Mutating a minibinder against a transposase IS200-like protein

The target was a transposase IS200-like domain-containing protein from Gammaproteobacteria.

Target sequence: MKISRNATRPQHIYCDNTAYFITAATWQHRRILNNTIKTELIKLLQEVFAEYKWSLNAWVILDNHYHVLCQSKKGKDLSKIINKVHNLSAQSIATPLPTKEKVWYNYWDYCPRDKKDYNIRLCYLLNNPVKHGYVSDLHDWPWSSFHELYKTTGREALQKKFKEYSDYRSLELAEDA

Starting minibinder sequence: MVRIVEDDDNNLFVIFFDDEGFISEYVQFLIDEDEDASLEELLDVVFDGIRDEGIRASRRIRRAIRRYFRRRLGL

Predicted complex (target, then binder):
């Protein structure tokens, strides 16, 4: 065995017991995730992540993409988890389409580098419905783990987090453009 | 702490974690199974890559990396 330095960017990094921020987009960013599909997708994310023993810490679903913040168990299961969610959800999404077009385009994963980076990503995720102009108040977007976090941590704790990690407003993700 | 991960595309990652379990830094290498190198030649490449990224590896971390590659080579 011999090794050499590799400067190319990897498609995915598979790490056990680590935080992941995942973004997935529909083919051509088409707004095909209706309210019924969003509700089904939330259930699939919760069930499949639990099946692989990954902790699903936060999520948000928009009309053409979603974000999750999670904790891995076996990092090698990343592709299996996402592919299973996309395969099962694609049956419901593809049924009303006139052709057998691709439903999902791709997904991107990122491991936050520290606690600050994690919380910036969390705030970015939770604020995504406002960022994209769907609502002006996060309480008005049903397809978000914001509501669960609001109930469990309280209003003041969440407001402090958004204030402390305000750099989320300047975070620009190419996959979310 | 440090972990070494190999994937199915012949990539080897030396991954550094902070005290809270986040990936703070990593260095990527390519594996060639068809060629052979000594343990010391292999470690020279690894430690040069770590240093080139500006990463400080403690004696404990360096020993853990050496232990991984000894096992990987069957030594």
């Amino acid at each position: 065995m011999k090794i050499s330095r590799n400067a190319t960017r990897p498609q995915h990094i598979y790490c056990d017991n680590t935080a992941y921020f995942i973004t997935a987009a529909t083919w051509q960013h088409r707004r095909i995730l209706n309210n019924t599909i969003k509700t089904e997708l939330i259930k699939l994310l919760q069930e499949v992540f639990a099946e692989y023993k990954w902790s699903l810490n936060a999520w948000v679903i928009l009309d053409n993409h979603y974000h999750v913040l999670c904790q891995s168990k076996k990092g090698k299961d990343l592709s299996k988890i996402i592919n299973k969610v996309h395969n099962l959800s694609a049956q419901s999404i593809a049924t009303p389409l006139p052709t057998k077009e691709k439903v999902w385009y791709n997904y991107w994963d990122y491991c936050p580098r520290d606690k600050k980076d994690y919380n910036i990503r969390l705030c970015y995720l939770l604020n995504n419905p406002v960022k994209h102009g769907y609502v002006s108040d996060l309480h008005d977007w049903p397809w978000s783990s914001f509501h669960e976090l609001y109930k469990t941590t309280g209003r003041e704790a969440l407001q402090k987090k958004f204030k402390e990690y305000s750099d989320y407003r300047s975070l620009e993700l190419a996959e979310d453009a | 702490m440090v972990r070494i991960v190999e994937d199915d595309d012949n990539n080897l990652f030396v991954i550094f974690f902070d005290d809270e379990g986040f990936i703070s830094e990593y260095v990527q290498f390519l594996i060639d199974e068809d060629e052979d190198a000594s343990l010391e030649e292999l470690l020279d490449v690894v430690f040069d890559g770590i240093r080139d990224e500006g990463i400080r590896a403690s004696r404990r971390i360096r020993r853990a990396i050496r232990r991984y590659f000894r096992r990987r080579l069957g030594l």

Every structure and binding outcome described here was computed, and nothing was measured in the laboratory.

Design 1. The mutation L30K, in the binder's third strand, left predicted binding about the same. Leu30 had made a backbone-to-backbone hydrogen bond with target Ser4, the kind of bond that pairs neighboring strands. Lys30 kept it and also rested against target Asn6. Because such a bond uses only main-chain atoms, it can survive a switch from a hydrophobic side chain to a charged one, which probably explains the tolerance. The starting design remained the template, the best design so far and the basis for the next mutation.

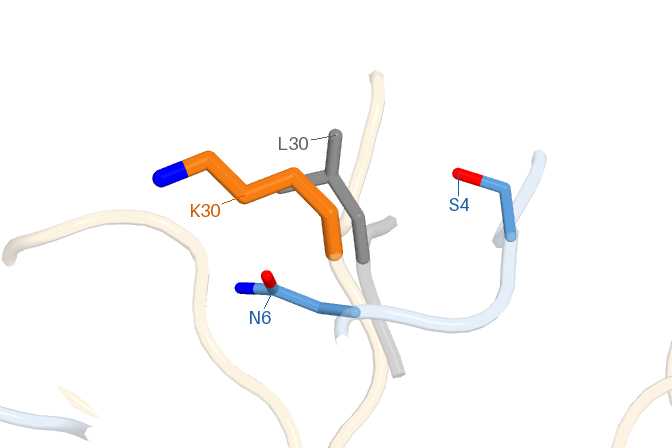
L30K beside target Ser4 and Asn6, with the old side chain in gray, the new one in orange and target residues in blue. Only one of the repeated predictions is pictured each time, with dashes for its possible hydrogen bonds; the text follows the consensus of the predictions, so the two can differ.

Design 2. V27R, in the same strand, also made little difference to predicted binding. Val27 had packed against target Arg5, whereas Arg27 found no lasting partner, perhaps because like charges avoid each other. Binder Glu53 also stopped packing against Arg5, and binder Glu20 and Phe29 lost touch with target Lys115 and Ile3, respectively. Binder Tyr26, meanwhile, reached target Pro10. The even result suggested that the valine contact was dispensable, and the template was unchanged.

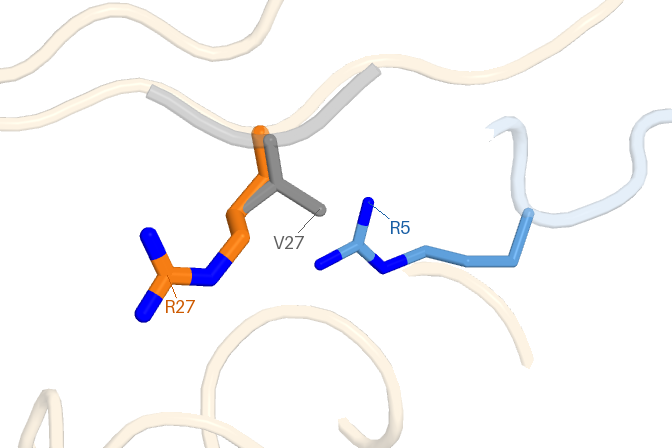
V27R shown with target Arg5.

Design 3. With V46A, in the binder's first helix, predicted binding was stronger. Val46 had only grazed target Ile3, and the smaller Ala46 did the same. Elsewhere, binder Phe69 lost its contact with target Met1. These contacts did not explain the gain. Alanine suits a helix better than a beta-branched valine does, so the benefit may have come from the binder's own fold. This design became the template.

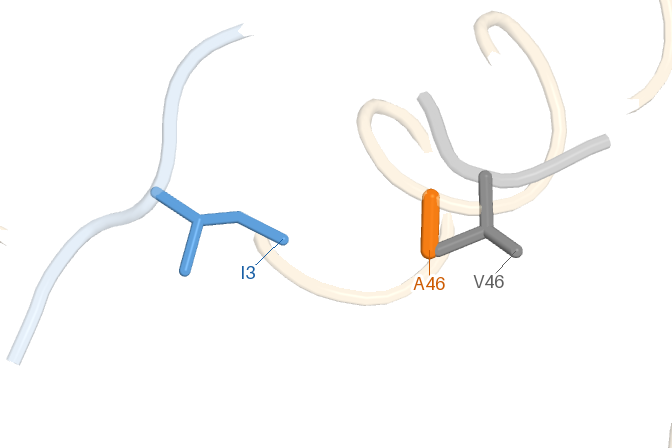
V46A shown with target Ile3.

Design 4. R3Q, in the binder's first strand, was predicted to strengthen binding. Arg3 had hydrogen-bonded to the backbone of target Asp16 in the starting design, but it held no consistent contact in the template. Gln3 made that bond and packed against Asp16 as well. Nearby, binder Phe17 took up contact with target Thr18 as binder Ile23 gave it up. Binder Phe22 lost target Ala19, and binder Asp36 lost its hydrogen bond to the backbone of target Met1. The shorter, neutral glutamine may have been easier to hold against the target's main chain than the long, flexible arginine. R3Q joined V46A in the template.

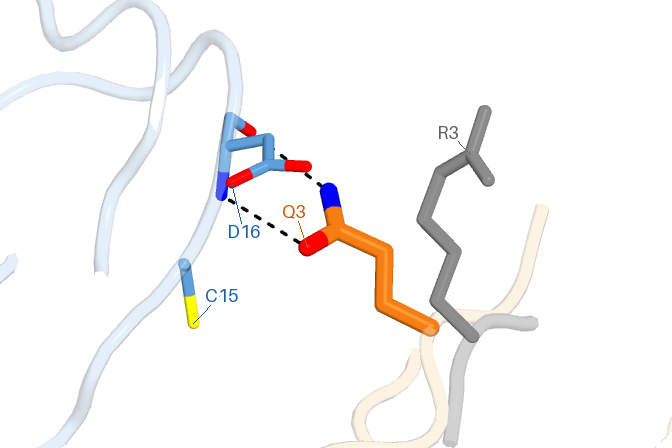
R3Q shown with target Cys15 and Asp16.

Design 5. R72W, in the binder's second helix, was computed to be unfavorable. Arg72 had lain against target Met1, and Trp72 touched both Met1 and Ile3. Binder Leu12 also reached Ile3, binder Glu33 reached Met1, and binder Glu35 gained a backbone hydrogen bond with target Lys2. However, binder Leu42 lost its contact with Met1. The bulky indole may have disturbed the fit around the start of the target chain, although the contacts alone did not settle the cause. A busier interface was not necessarily a better one, and the template kept Arg72.

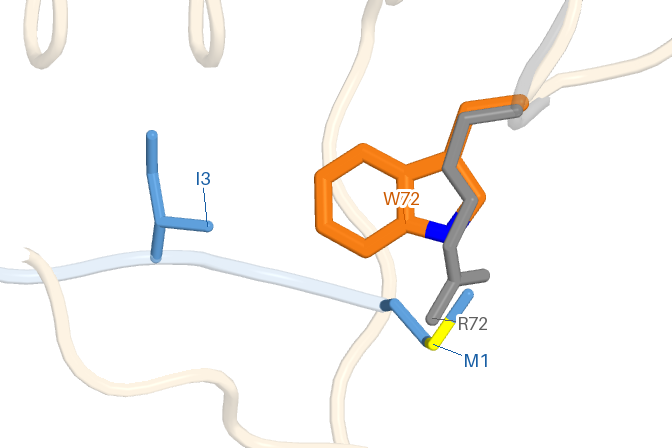
R72W shown with target Met1 and Ile3.

Design 6. The binder loop mutation F22M brought a predicted loss in binding. Phe22 had packed against target Pro112, Arg113, Asp114, Lys115 and Tyr118, where a loop runs into a helix. Met22 kept most of these neighbors and added target Ala19, but no longer touched Lys115. A flat, rigid ring can lie against a proline, a tyrosine and the carbon portions of long charged side chains at once. The slimmer, more flexible methionine probably covered this surface less well. Phe22 stayed in the template.

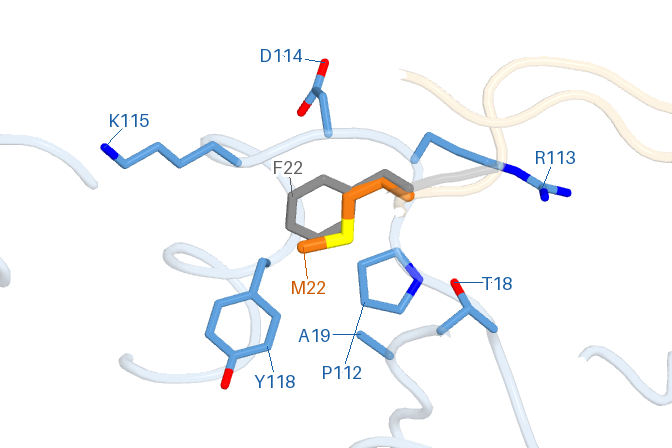
F22M shown with target Thr18, Ala19, Pro112, Arg113, Asp114, Lys115 and Tyr118.

Design 7. The design carrying F29M, in the binder's third strand, was predicted to bind worse. Like Phe29, Met29 packed against target Ile3, Ser4 and Arg5. Binder Glu35 and Asp36 even gained hydrogen bonds to the backbone of target Lys2 and Met1, respectively, and binder Val45 reached Ser4. The loss therefore could not be traced to a missing partner. More likely, methionine lacked the broad, rigid face that phenylalanine offered this stretch of target strand. The mutation was dropped.

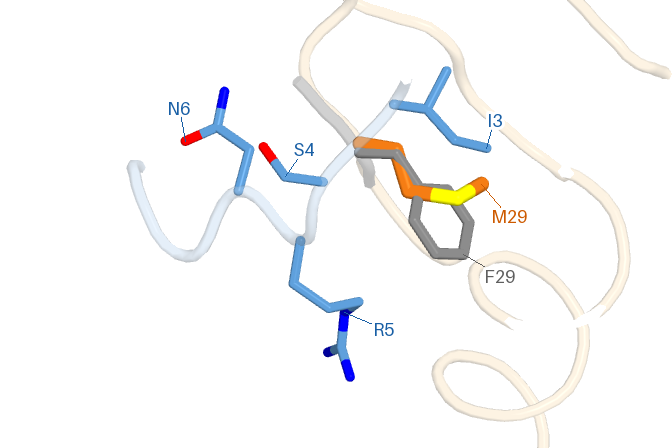
F29M shown with target Ile3, Ser4, Arg5 and Asn6.

Design 8. F13Y, in the binder's second strand, was predicted to weaken binding. Both Phe13 and Tyr13 packed against target Pro10, so the contacts offered no clear explanation. Tyrosine differs only by a hydroxyl group, and no hydrogen bond to the target appeared for it. One possibility is that this polar group was partly buried, giving up water without finding a replacement partner. The template retained Phe13.

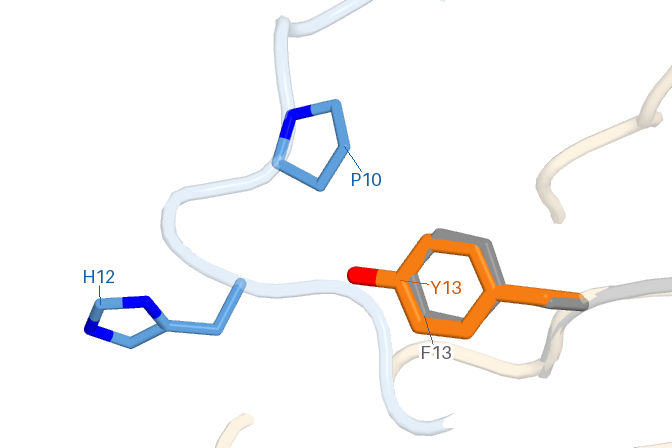
F13Y shown with target Pro10 and His12.

Design 9. Predicted binding held about level with L42V, in the binder's first helix. Leu42 had packed against target Met1, Lys2 and Ile3. The shorter Val42 kept the hydrophobic Met1 and Ile3 but lost Lys2, while Phe69 and Leu73 of the binder's second helix came into contact with Met1. These neighbors may have made up for the smaller side chain, as can happen when several nonpolar residues share a patch. With no gain, the template kept Leu42.

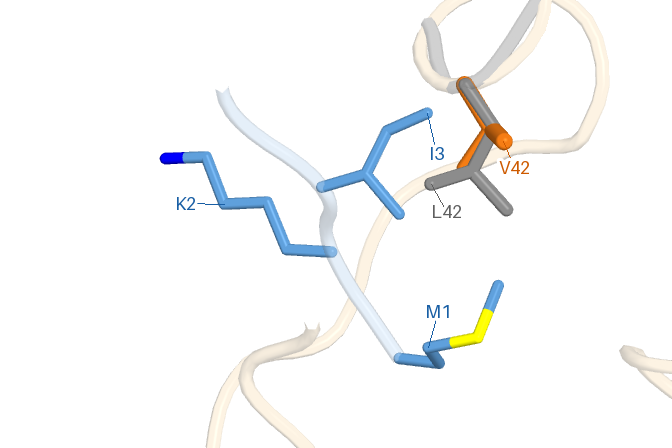
L42V shown with target Met1, Lys2 and Ile3.

Design 10. Q28L, in the binder's third strand, was computed to be roughly neutral for binding. Gln28 had paired with target Asn6 through a backbone hydrogen bond and had also packed against it. Leu28 preserved both interactions and added target Pro10, while binder Asp36 regained its hydrogen bond to the backbone of target Met1. The glutamine amide thus seemed unnecessary, but a branched hydrophobic side chain touching Pro10 was not enough to improve the prediction. The template did not change.

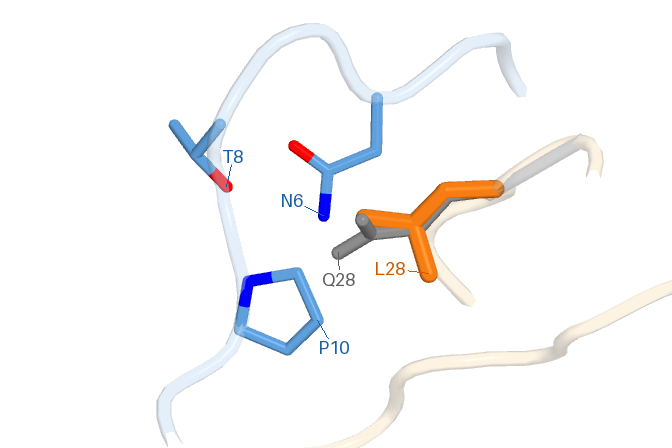
Q28L shown with target Asn6, Thr8 and Pro10.

Design 11. F29Y produced neither a clear gain nor a clear loss in predicted binding. Tyr29 lay against target Ile3, Ser4 and Arg5, just as Phe29 had. Together with the methionine of design 7, this suggested that the aromatic ring was the useful feature. The extra hydroxyl was tolerated here although it had been unfavorable at binder position 13, showing how much a substitution depends on its surroundings. Phe29 remained in the template.

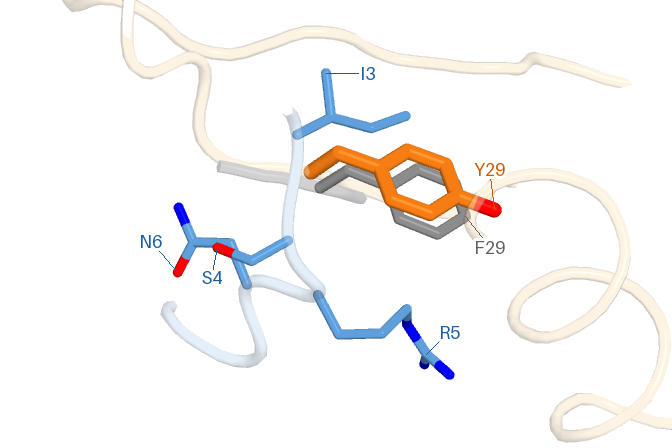
F29Y shown with target Ile3, Ser4, Arg5 and Asn6.

Design 12. With F29D, predicted binding was far weaker. Phe29 had covered target Ile3, Ser4 and Arg5, but the aspartate variant could not be placed reliably on the target, so its contacts were unknown. Aspartate might look like a natural partner for Arg5. However, it removed the ring, put a charge where a nonpolar group had met Ile3, and is a poor strand former. Any of these could have undermined the pairing between binder and target. The mutation was discarded.

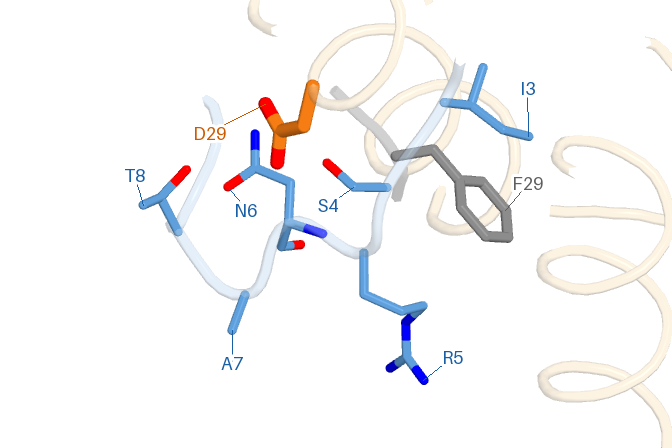
F29D laid onto the template's pose, with target Ile3, Ser4, Arg5, Asn6, Ala7 and Thr8.

Design 13. D52N, in the binder's first helix, left predicted binding essentially unchanged. Asp52 had formed a salt bridge with target Arg5, whereas the similarly sized but uncharged Asn52 only brushed it. Salt bridges on a protein surface often contribute little, because water competes for both partners, and the neighboring binder Glu53 may have been enough to satisfy Arg5. The template kept Asp52.

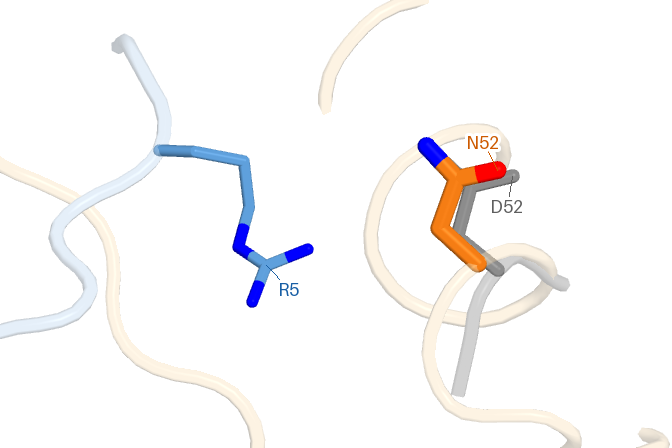
D52N shown with target Arg5.

Design 14. The variant with E20L, in the binder loop that carries Phe22, was predicted to bind about as well as the template. Glu20 had made only marginal contact with target Lys115, and Leu20 had no persistent contact with the target. This position seemed to lie at the rim of the interface, where the negative charge did little and a hydrophobic replacement found nothing to cover. The mutation was not carried forward.

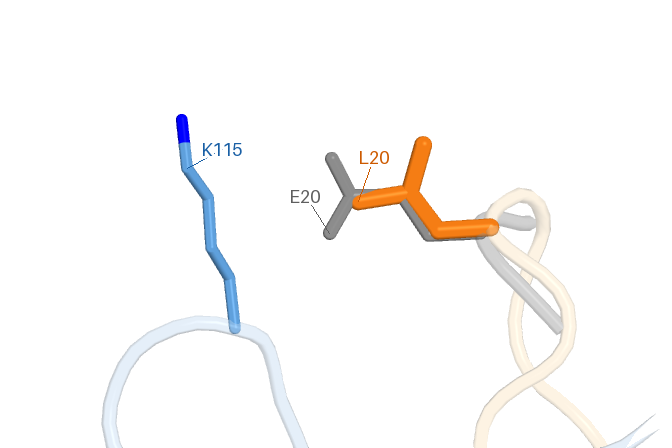
E20L shown with target Lys115.

Design 15. I31V, in the binder's third strand, had no appreciable effect on predicted binding. Ile31 and Val31 both packed against target Met1. Each is beta-branched, hydrophobic and well suited to a strand, so isoleucine's extra carbon was apparently not needed for this contact. Ile31 stayed in the template.

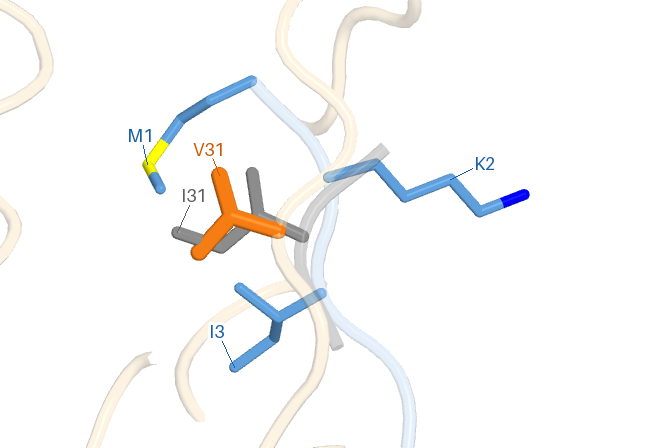
I31V shown with target Met1, Lys2 and Ile3.

Design 16. Q28M, in the binder's third strand, brought a predicted gain in binding. Met28 kept the backbone hydrogen bond and the packing that Gln28 had made with target Asn6, and extended onto target Thr8 and Pro10. Binder Phe69 also recovered its contact with target Met1. The leucine of design 10 had reached Pro10 without benefit but had not reached Thr8. This comparison suggested that methionine's longer, unbranched chain followed the target loop more closely. This design became the template.

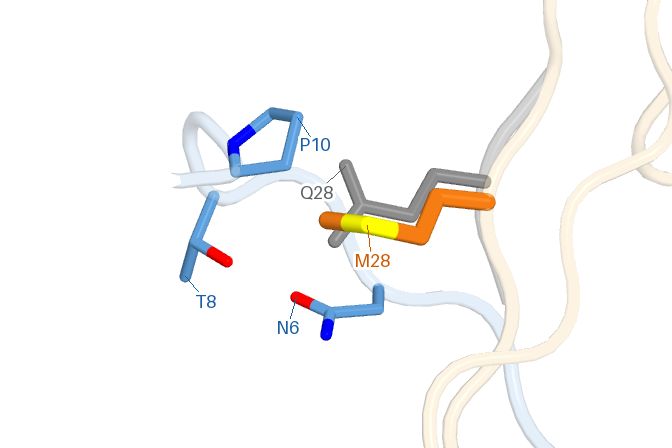
Q28M shown with target Asn6, Thr8 and Pro10.

Design 16 was the best overall, combining V46A, R3Q and Q28M. It was predicted to bind far better than the starting design, and its interface was modelled with confidence.

Final sequence: MVQIVEDDDNNLFVIFFDDEGFISEYVMFLIDEDEDASLEELLDVAFDGIRDEGIRASRRIRRAIRRYFRRRLGL

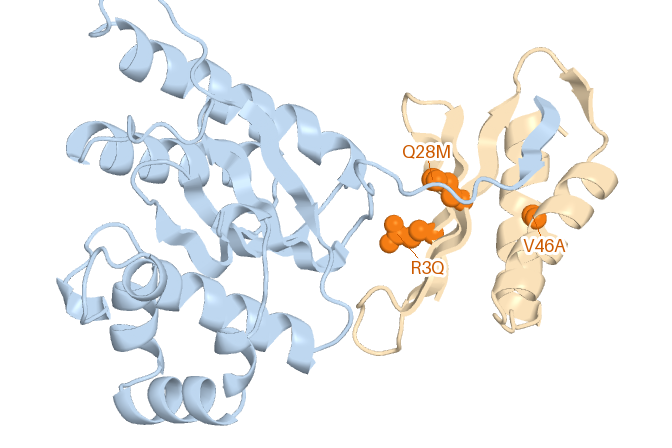
The final complex, with the target in pale blue, the binder in pale orange and the side chains that differ from the start as orange spheres.

Taken together, the predictions favored a binder that paired with the beginning of the target chain. Binder residues 28, 30, 32, 35 and 37 made backbone hydrogen bonds along target Met1 to Asn6, while binder Ile31, Leu42, Val45 and Phe69 gave nonpolar cover to target Met1 and Ile3. The favored side chains on the binder were an aromatic ring at 29 against target Ile3 to Arg5, phenylalanine at 22 against the target surface from Pro112 to Tyr118, and phenylalanine at 13 against target Pro10. Methionine was preferred at 28 along the target's Asn6 to Pro10 loop, glutamine at 3 beside target Asp16, and a small alanine at 46.

Binder positions 20, 27, 30, 31, 42 and 52 each tolerated the substitution tried. The predictions argued most strongly against aspartate at 29, and also against methionine at 22 or 29, tyrosine at 13 and tryptophan at 72. They favored side chains whose shape suited the local target surface, and added contacts alone did not ensure a predicted gain.